# A nanobody against a DUF2007 domain-containing protein

The target is a DUF2007 domain-containing protein from Bacteroidaceae.

Target sequence: MRQDRIVELYRGELWECQLLESILKDEGIDCFLTNSVRSGYAPIIAAAQQVQIMIRESDLPRAGEILEAFRRNNQE

Starting nanobody, numbered sequentially rather than by an antibody scheme: QLQLVESGGGLVQAGGSLRLSCTASGSYYQIGWFRQGPGKEREFVAVIETRSGAPYYVDSVKGRFTISRDNAKNTLYLQMNSLKSEDTAVYYCAAHDSSDDLRWYWGKGTRVTVSS

Structure prediction before any mutation:
Amino acid sequence: MRQDRIVELYRGELWECQLLESILKDEGIDCFLTNSVRSGYAPIIAAAQQVQIMIRESDLPRAGEILEAFRRNNQE
Amino acid sequence: QLQLVESGGGLVQAGGSLRLSCTASGSYYQIGWFRQGPGKEREFVAVIETRSGAPYYVDSVKGRFTISRDNAKNTLYLQMNSLKSEDTAVYYCAAHDSSDDLRWYWGKGTRVTVSS
Repeated sequence: MRQDRIVELYRGELWECQLLESILKDEGIDCFLTNSVRSGYAPIIAAAQQVQIMIRESDLPRAGEILEAFRRNNQE
Repeated sequence: QLQLVESGGGLVQAGGSLRLSCTASGSYYQIGWFRQGPGKEREFVAVIETRSGAPYYVDSVKGRFTISRDNAKNTLYLQMNSLKSEDTAVYYCAAHDSSDDLRWYWGKGTRVTVSS
């Protein structure tokens, strides 16, 4: 039976996760982004937020292939 | 080495249009536009995958921005129409190198200011 749990597929910079989200949605995979705001970080570094792409666990095999292609598309 | 040079930024009234250009020296699998607004993190705007020609856009610009490429000149364009104040940002051309490196290479950026 299919699991409907929401799991993390990938974690990275905002621009990277936004692009990957657009690709995943074009392939028909439901996904959304979440932010992880690091406590105490703002006064020292206004650095890139840690952004997570969340998907349904049942989509992991297909989403994993898309993620691998996105990250390694020059390995043909 | 992959090098990227942007041009075409400027000051424009809301509702107006601008066309950004990026000349690339080298080869890549993906190339596109990203932007950083005041006090914000850099975000994805539009990318084109070179083998398929497939464009990808962030939702907030769909229908207003069009990415295109002139392969003969190795030049990327972003046509920006119906500009809004929230489009104000430094726009960066960036590309994913065609080597087995997962690295993205970035241009210096070009500033777009949309006034109301």

All structures and binding outcomes here are computed predictions, not measurements.

## 1. Glu49 to Thr

Binder Glu49, in the second binding loop (CDR2), has no steady contact with the target. With Thr in its place, the binder is predicted to bind far less readily. The variant has no reliable pose, so contacts cannot explain the loss, and the starting design stays.

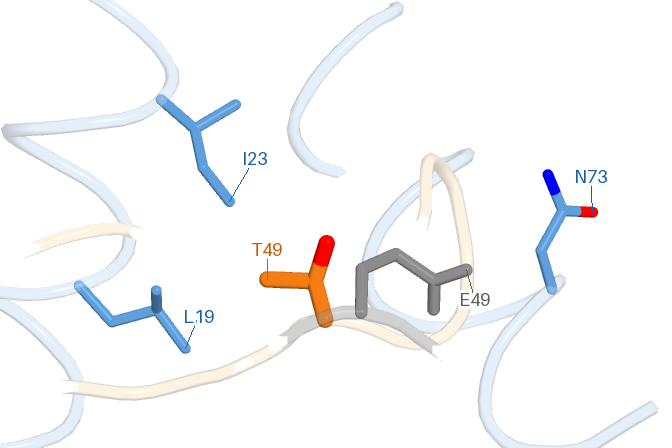
Glu49 to Thr, with the old side chain in gray, the new one in orange, and target Leu19, Ile23 and Asn73 in blue. These views use one predicted model apiece and draw its polar contacts as dashes; only those that persist from model to model count as bonds in the text.

## 2. Ser98 to Asp

Binder Ser98, in the third loop (CDR3), also lacks a lasting contact. Of the starting design and the Asp variant, the better predicted binder is the starting design, by far. The variant cannot be placed with confidence. One possibility is that another acid beside binder Asp97, Asp100 and Asp101 disturbs the loop.

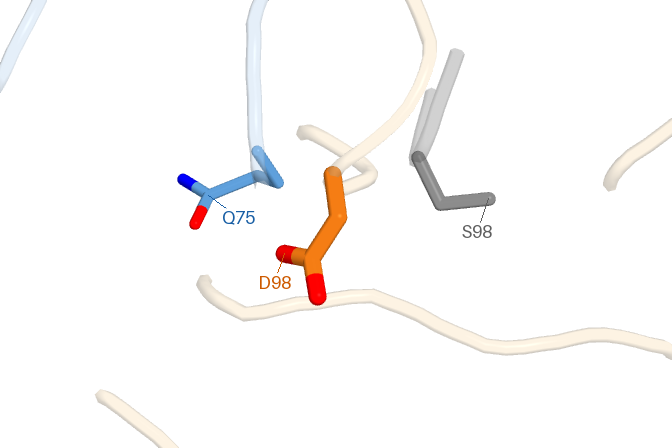
Ser98 to Asp, with target Gln75.

## 3. Ser99 to Thr

This step adds a methyl group to binder Ser99, a CDR3 residue without a regular target partner. The variant's affinity is estimated to be lower than that of the starting design. Its pose is uncertain, leaving the cause open.

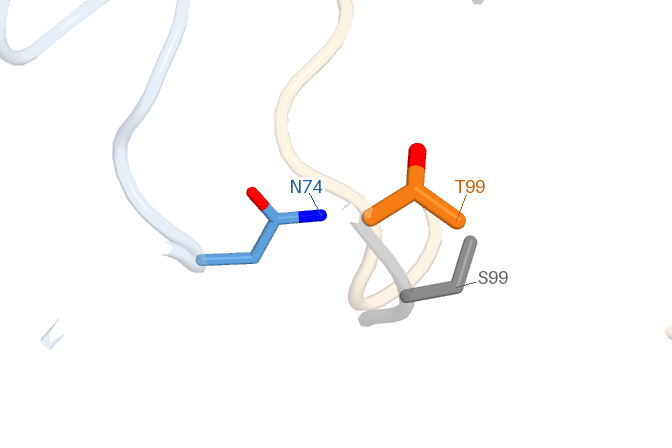
Ser99 to Thr, laid onto the earlier pose, with target Asn74.

## 4. Val47 to Phe, Asp100 to His and Asp101 to Tyr

Binder Val47, just before CDR2, rests against target Leu19, while the two CDR3 aspartates make no steady contact. The three changes leave the modelled hold on the target far looser. No dependable pose emerges. Phe may crowd target Leu19, but the loop changes could equally be responsible.

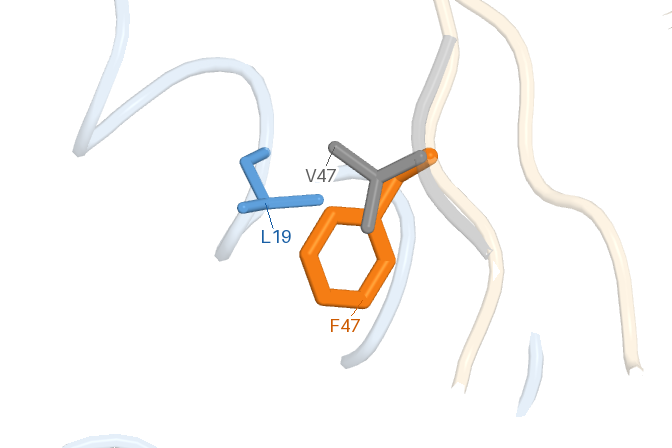
Val47 to Phe, superposed on the earlier pose, with target Leu19.

## 5. Arg51 to Ser

Binder Arg51, in CDR2, only grazes target Glu76. The Ser variant's predicted binding is far weaker than that of the starting design. Its placement is unresolved, and so faint a contact hardly explains so large a loss.

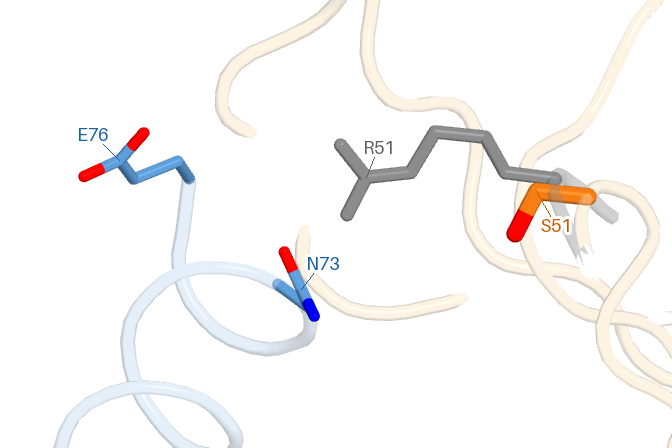
Arg51 to Ser, with target Asn73 and Glu76.

## 6. Asp97 to Ala

Binder Asp97 sits early in CDR3, with no persistent target contact. Carrying Ala there, the binder is expected to bind much less readily. No convincing pose is found. The carboxylate may help shape the loop, though the interface contacts do not show this.

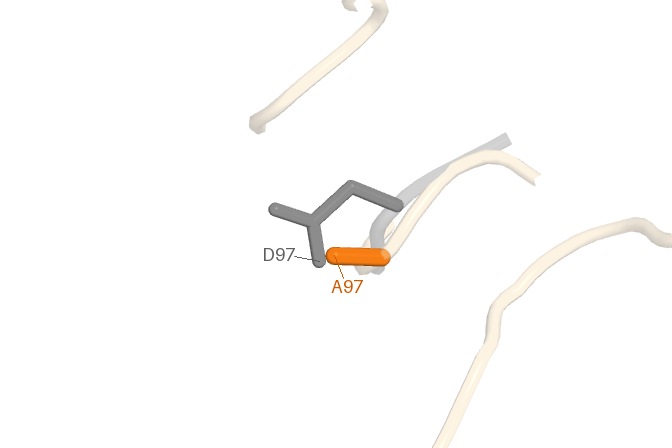
Asp97 to Ala, laid onto the earlier pose, with no target residue near enough to draw.

## 7. Tyr56 to Leu

Binder Tyr56, just after CDR2, lies against Ser22, Ile23 and Asp26 on a target helix. Between the starting design and the Leu variant, the prediction strongly favors the starting design. The variant has no trustworthy pose. Leu remains hydrophobic but probably cannot cover the helix as a broad ring does.

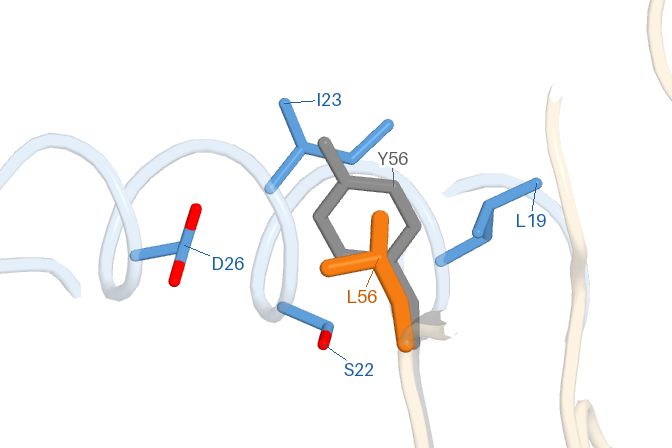
Tyr56 to Leu, overlaid on the earlier pose, with target Leu19, Ser22, Ile23 and Asp26.

## 8. Tyr29 to Ser

Binder Tyr29, in the first loop (CDR1), leans on Asn73 and Asn74 in the target's tail. The Ser variant's estimated affinity is lower than that of the starting design. Its pose is doubtful, but Ser presumably offers those amides too little surface.

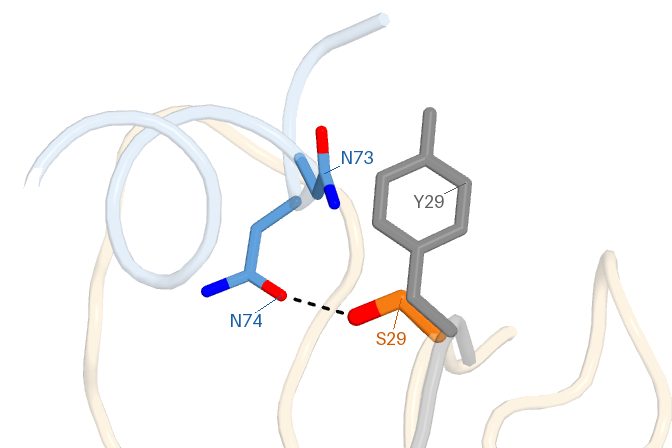
Tyr29 to Ser, with target Asn73 and Asn74.

## 9. Gln30 to Arg

Binder Gln30, also in CDR1, brushes target Ile23 and Phe70. Changing it to Arg tightens the predicted hold. Arg30 lies against target Phe70 and hydrogen-bonds to its backbone. The longer side chain likely supplies both packing surface and a donor that reaches a carbonyl near the helix end. This variant becomes the best design so far.

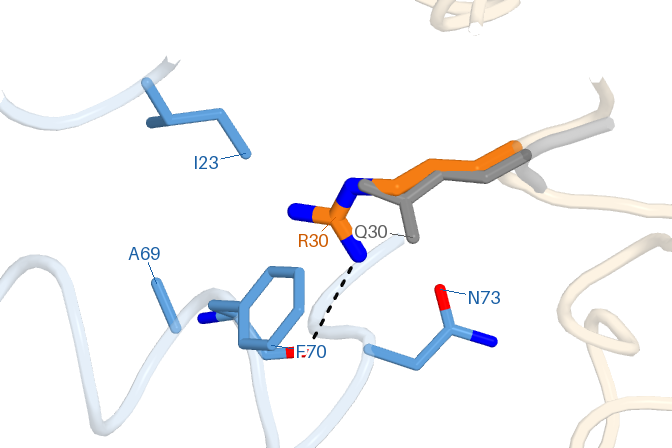
Gln30 to Arg, with target Ile23, Ala69, Phe70 and Asn73.

## 10. Tyr56 to Asn

In the Arg30 design, binder Tyr56 still covers target Ser22, Ile23 and Asp26. The Asn variant's computed binding is weaker than that of the best design so far. Asn56 hydrogen-bonds to target Ser22, but the ring's packing is gone, and binder Tyr29 loses target Asn74. As with Leu, a smaller side chain seems a poor substitute for the ring.

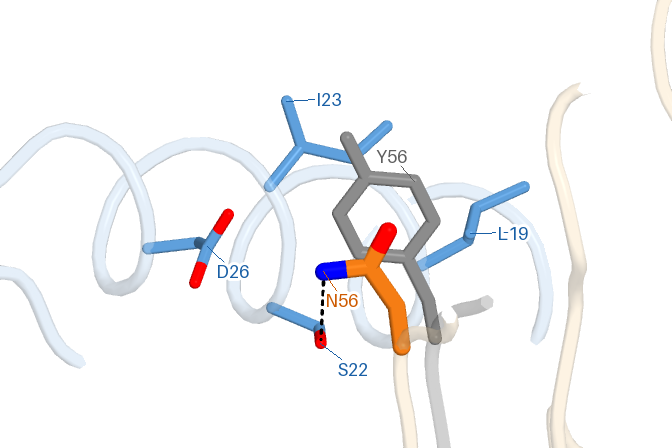
Tyr56 to Asn, with target Leu19, Ser22, Ile23 and Asp26.

## 11. Arg51 to Leu, Ser99 to Asn and Trp104 to Phe

In the best design so far, binder Arg51 hydrogen-bonds to the backbone of target Asn74, and binder Ser99 skims target Asn73 and Gln75. Binder Trp104, in CDR3, presses on target Trp15 and Leu19. With all three changed, the binder is predicted to bind far less readily. The pose is unreliable, and losing the hydrogen bond cannot be separated from shrinking the ring or altering position 99.

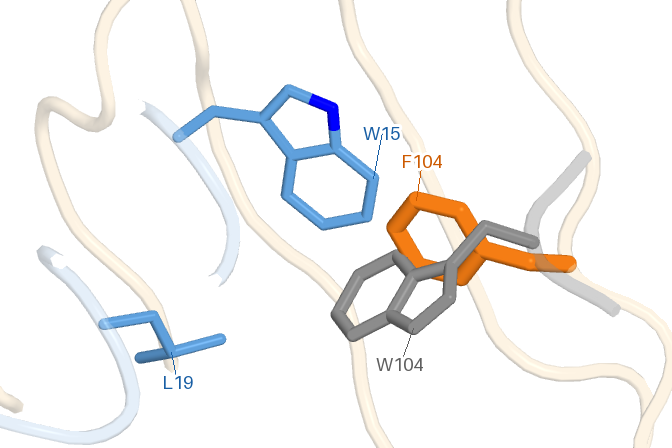
Trp104 to Phe, laid onto the earlier pose, with target Trp15 and Leu19.

## 12. Tyr29 to Asn, Ser98 to Leu and Leu102 to Tyr

Binder Tyr29 meets target Asn73 and Asn74. In CDR3, Ser98 has no steady partner, and Leu102 rests on target Arg71 and Arg72. Of the variant and the best design so far, the better predicted binder is the latter. Neither Asn29 nor Leu98 holds a contact, while Tyr102 lies against target Asn74. Losing the ring at position 29 may contribute, as step 8 suggests.

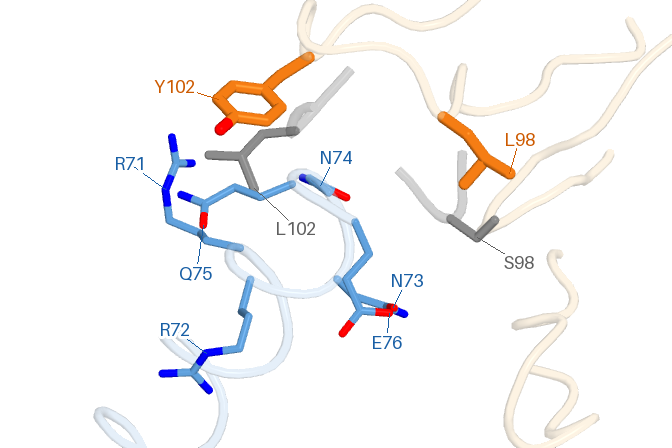
Leu102 to Tyr and Ser98 to Leu, with target Arg71 through Glu76.

## 13. Trp104 to Tyr

This step changes only binder Trp104, the partner of target Trp15 and Leu19. The Tyr variant's affinity is estimated to be far below that of the best design so far. It finds no clear pose. This hydrophobic patch appears to need the larger indole, with aromatic character alone being insufficient.

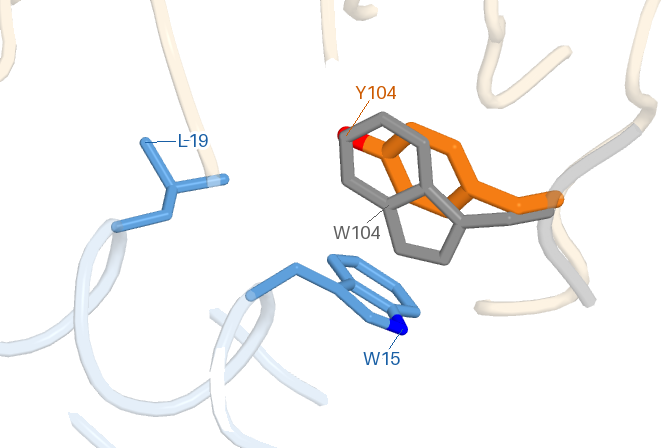
Trp104 to Tyr, superposed on the earlier pose, with target Trp15 and Leu19.

## 14. Arg51 to Glu, Ser98 to Asp and Ser99 to Arg

Binder Arg51 bonds to the backbone of target Asn74. Binder Ser98 has no regular contact, and its neighbor Ser99 lightly touches target Asn73 and Gln75. Together, the changes greatly loosen the modelled hold.

None of the new side chains engages the target steadily. Binder Arg42 gains contact with target Trp15, while binder Tyr29 loses target Asn74. Asp98 is a plausible contributor given step 2, as is the lost hydrogen bond.

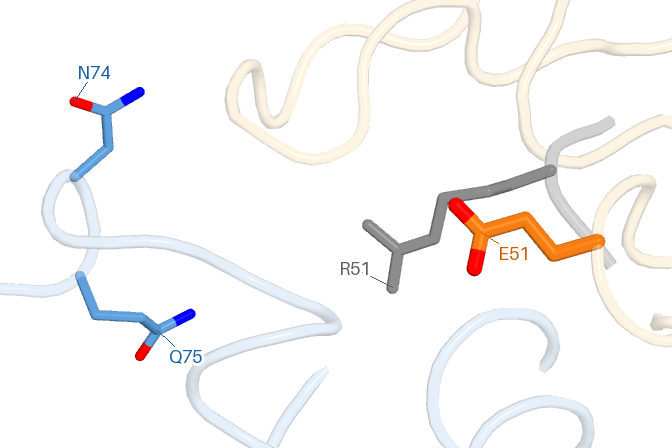
Arg51 to Glu, with target Asn74 and Gln75.

## 15. Ala54 to Arg

Binder Ala54, in CDR2, makes no lasting target contact. The Arg variant's predicted binding is stronger than that of the best design so far. Arg54 forms a salt bridge with target Asp26. The gain probably comes from a long, positive side chain reaching a carboxylate that Ala cannot. Arg54 is carried forward with Arg30.

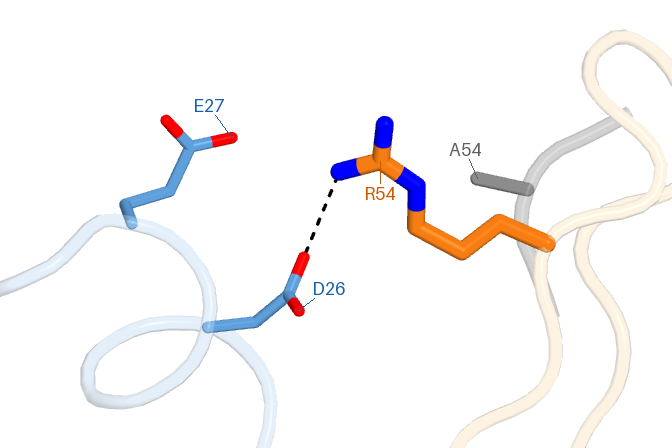
Ala54 to Arg, with target Asp26 and Glu27.

## 16. Trp104 to Asp

Binder Trp104 lies on target Trp15 and Leu19. With Asp there, the binder is expected to bind far less readily than the best design so far. Asp104 makes no steady contact, and binder Arg30 loses its hydrogen bond to target Phe70. This again suggests that the patch needs the indole's broad nonpolar surface.

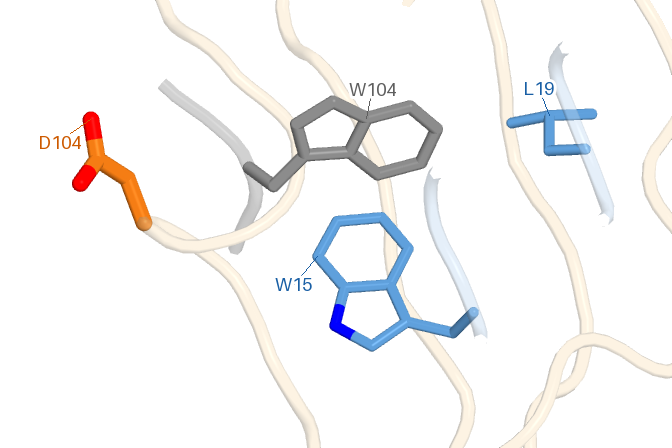
Trp104 to Asp, with target Trp15 and Leu19.

## 17. Glu49 to Tyr, Arg51 to Ser and Leu102 to Arg

In the best design so far, binder Glu49 just reaches target Ile23, binder Arg51 has no steady partner, and binder Leu102 rests on target Asn73. Of that design and the variant, the better predicted binder is the variant, so all three changes are kept.

Tyr49 packs against target Ile23, and Ser51 grazes target Glu76. Arg102 keeps the contact with target Asn73 but brings a like charge near target Arg71. A ring against Ile23 is a plausible source of the gain, although no variant isolates it. Ser51, strongly disfavored alone in step 5, is tolerated in these different surroundings.

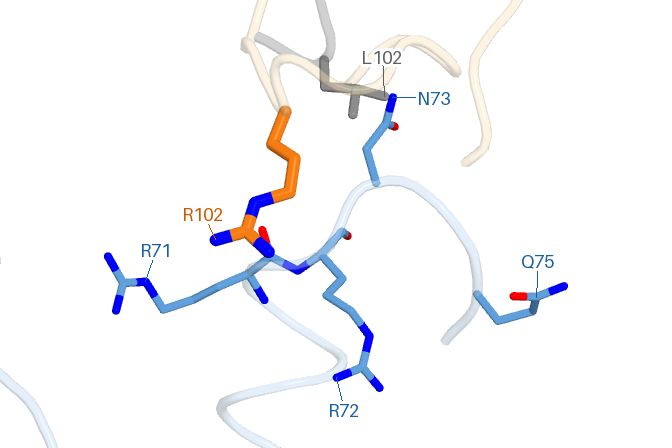
Leu102 to Arg, with target Arg71, Arg72, Asn73 and Gln75.

## 18. His96 to Val

Binder His96, near the start of CDR3, makes glancing contact with target Phe70 and Asn73. The Val variant's estimated affinity is close to that of the best design so far. Val96 brushes only target Asn73, and binder Glu41 gains contact with target Leu14. These shifts seem to matter little overall, and the change is not kept.

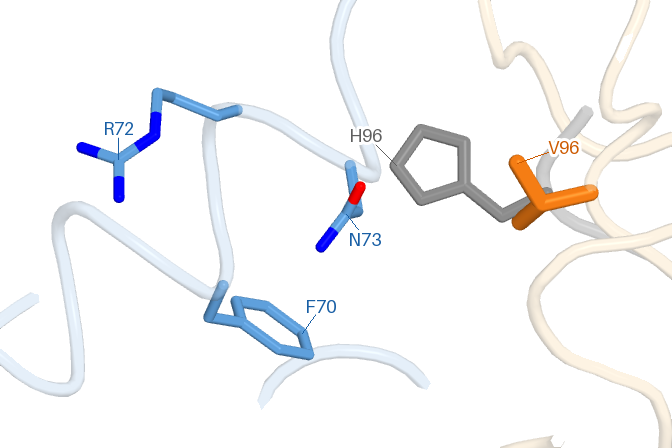
His96 to Val, with target Phe70, Arg72 and Asn73.

## What the target asks of a binder

The overall best design comes from step 17 and carries Gln30 to Arg, Glu49 to Tyr, Arg51 to Ser, Ala54 to Arg and Leu102 to Arg. It is predicted to bind far better than the starting design, with moderate confidence in its modelled interface.

Final sequence: QLQLVESGGGLVQAGGSLRLSCTASGSYYRIGWFRQGPGKEREFVAVIYTSSGRPYYVDSVKGRFTISRDNAKNTLYLQMNSLKSEDTAVYYCAAHDSSDDRRWYWGKGTRVTVSS

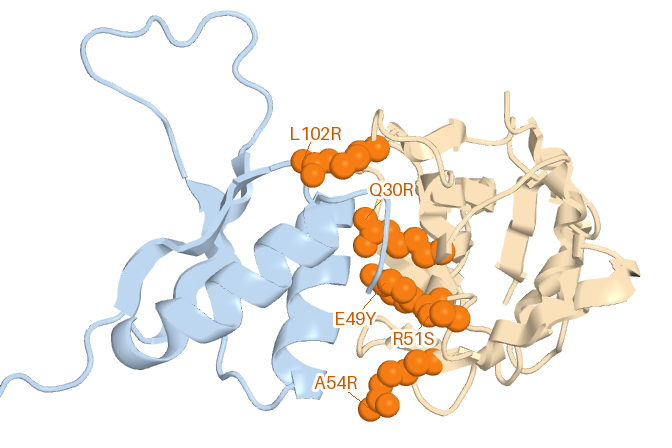
The final complex, with the target in pale blue, the binder in pale orange, and side chains that differ from the start as orange spheres.

The predictions favor a hydrophobic, largely aromatic surface against target Trp15 and Leu19. Binder Trp104 spans both. Binder Phe34, Arg42 and Trp106 meet the target's Trp15, and binder Val47 meets its Leu19. Binder Phe44 covers both along with target Gln18 and Ser22, and makes a backbone hydrogen bond to that glutamine. Of these binder positions, only 104 is tested alone.

Farther along the helix, the predictions favor binder Tyr56 over target Ser22, Ile23 and Asp26, with binder Arg54 pairing with that aspartate. Binder Tyr49 against target Ile23 may help too. Toward the target's tail, they favor binder Arg30 at target Phe70 and binder Tyr29 on target Asn73, which binder Arg102 also touches.

They disfavor smaller side chains at binder positions 29, 56 and 104, an added acid at 98, and Ala in place of Asp97. Loop residues with little target contact also call for care, since changing them often weakens predicted binding.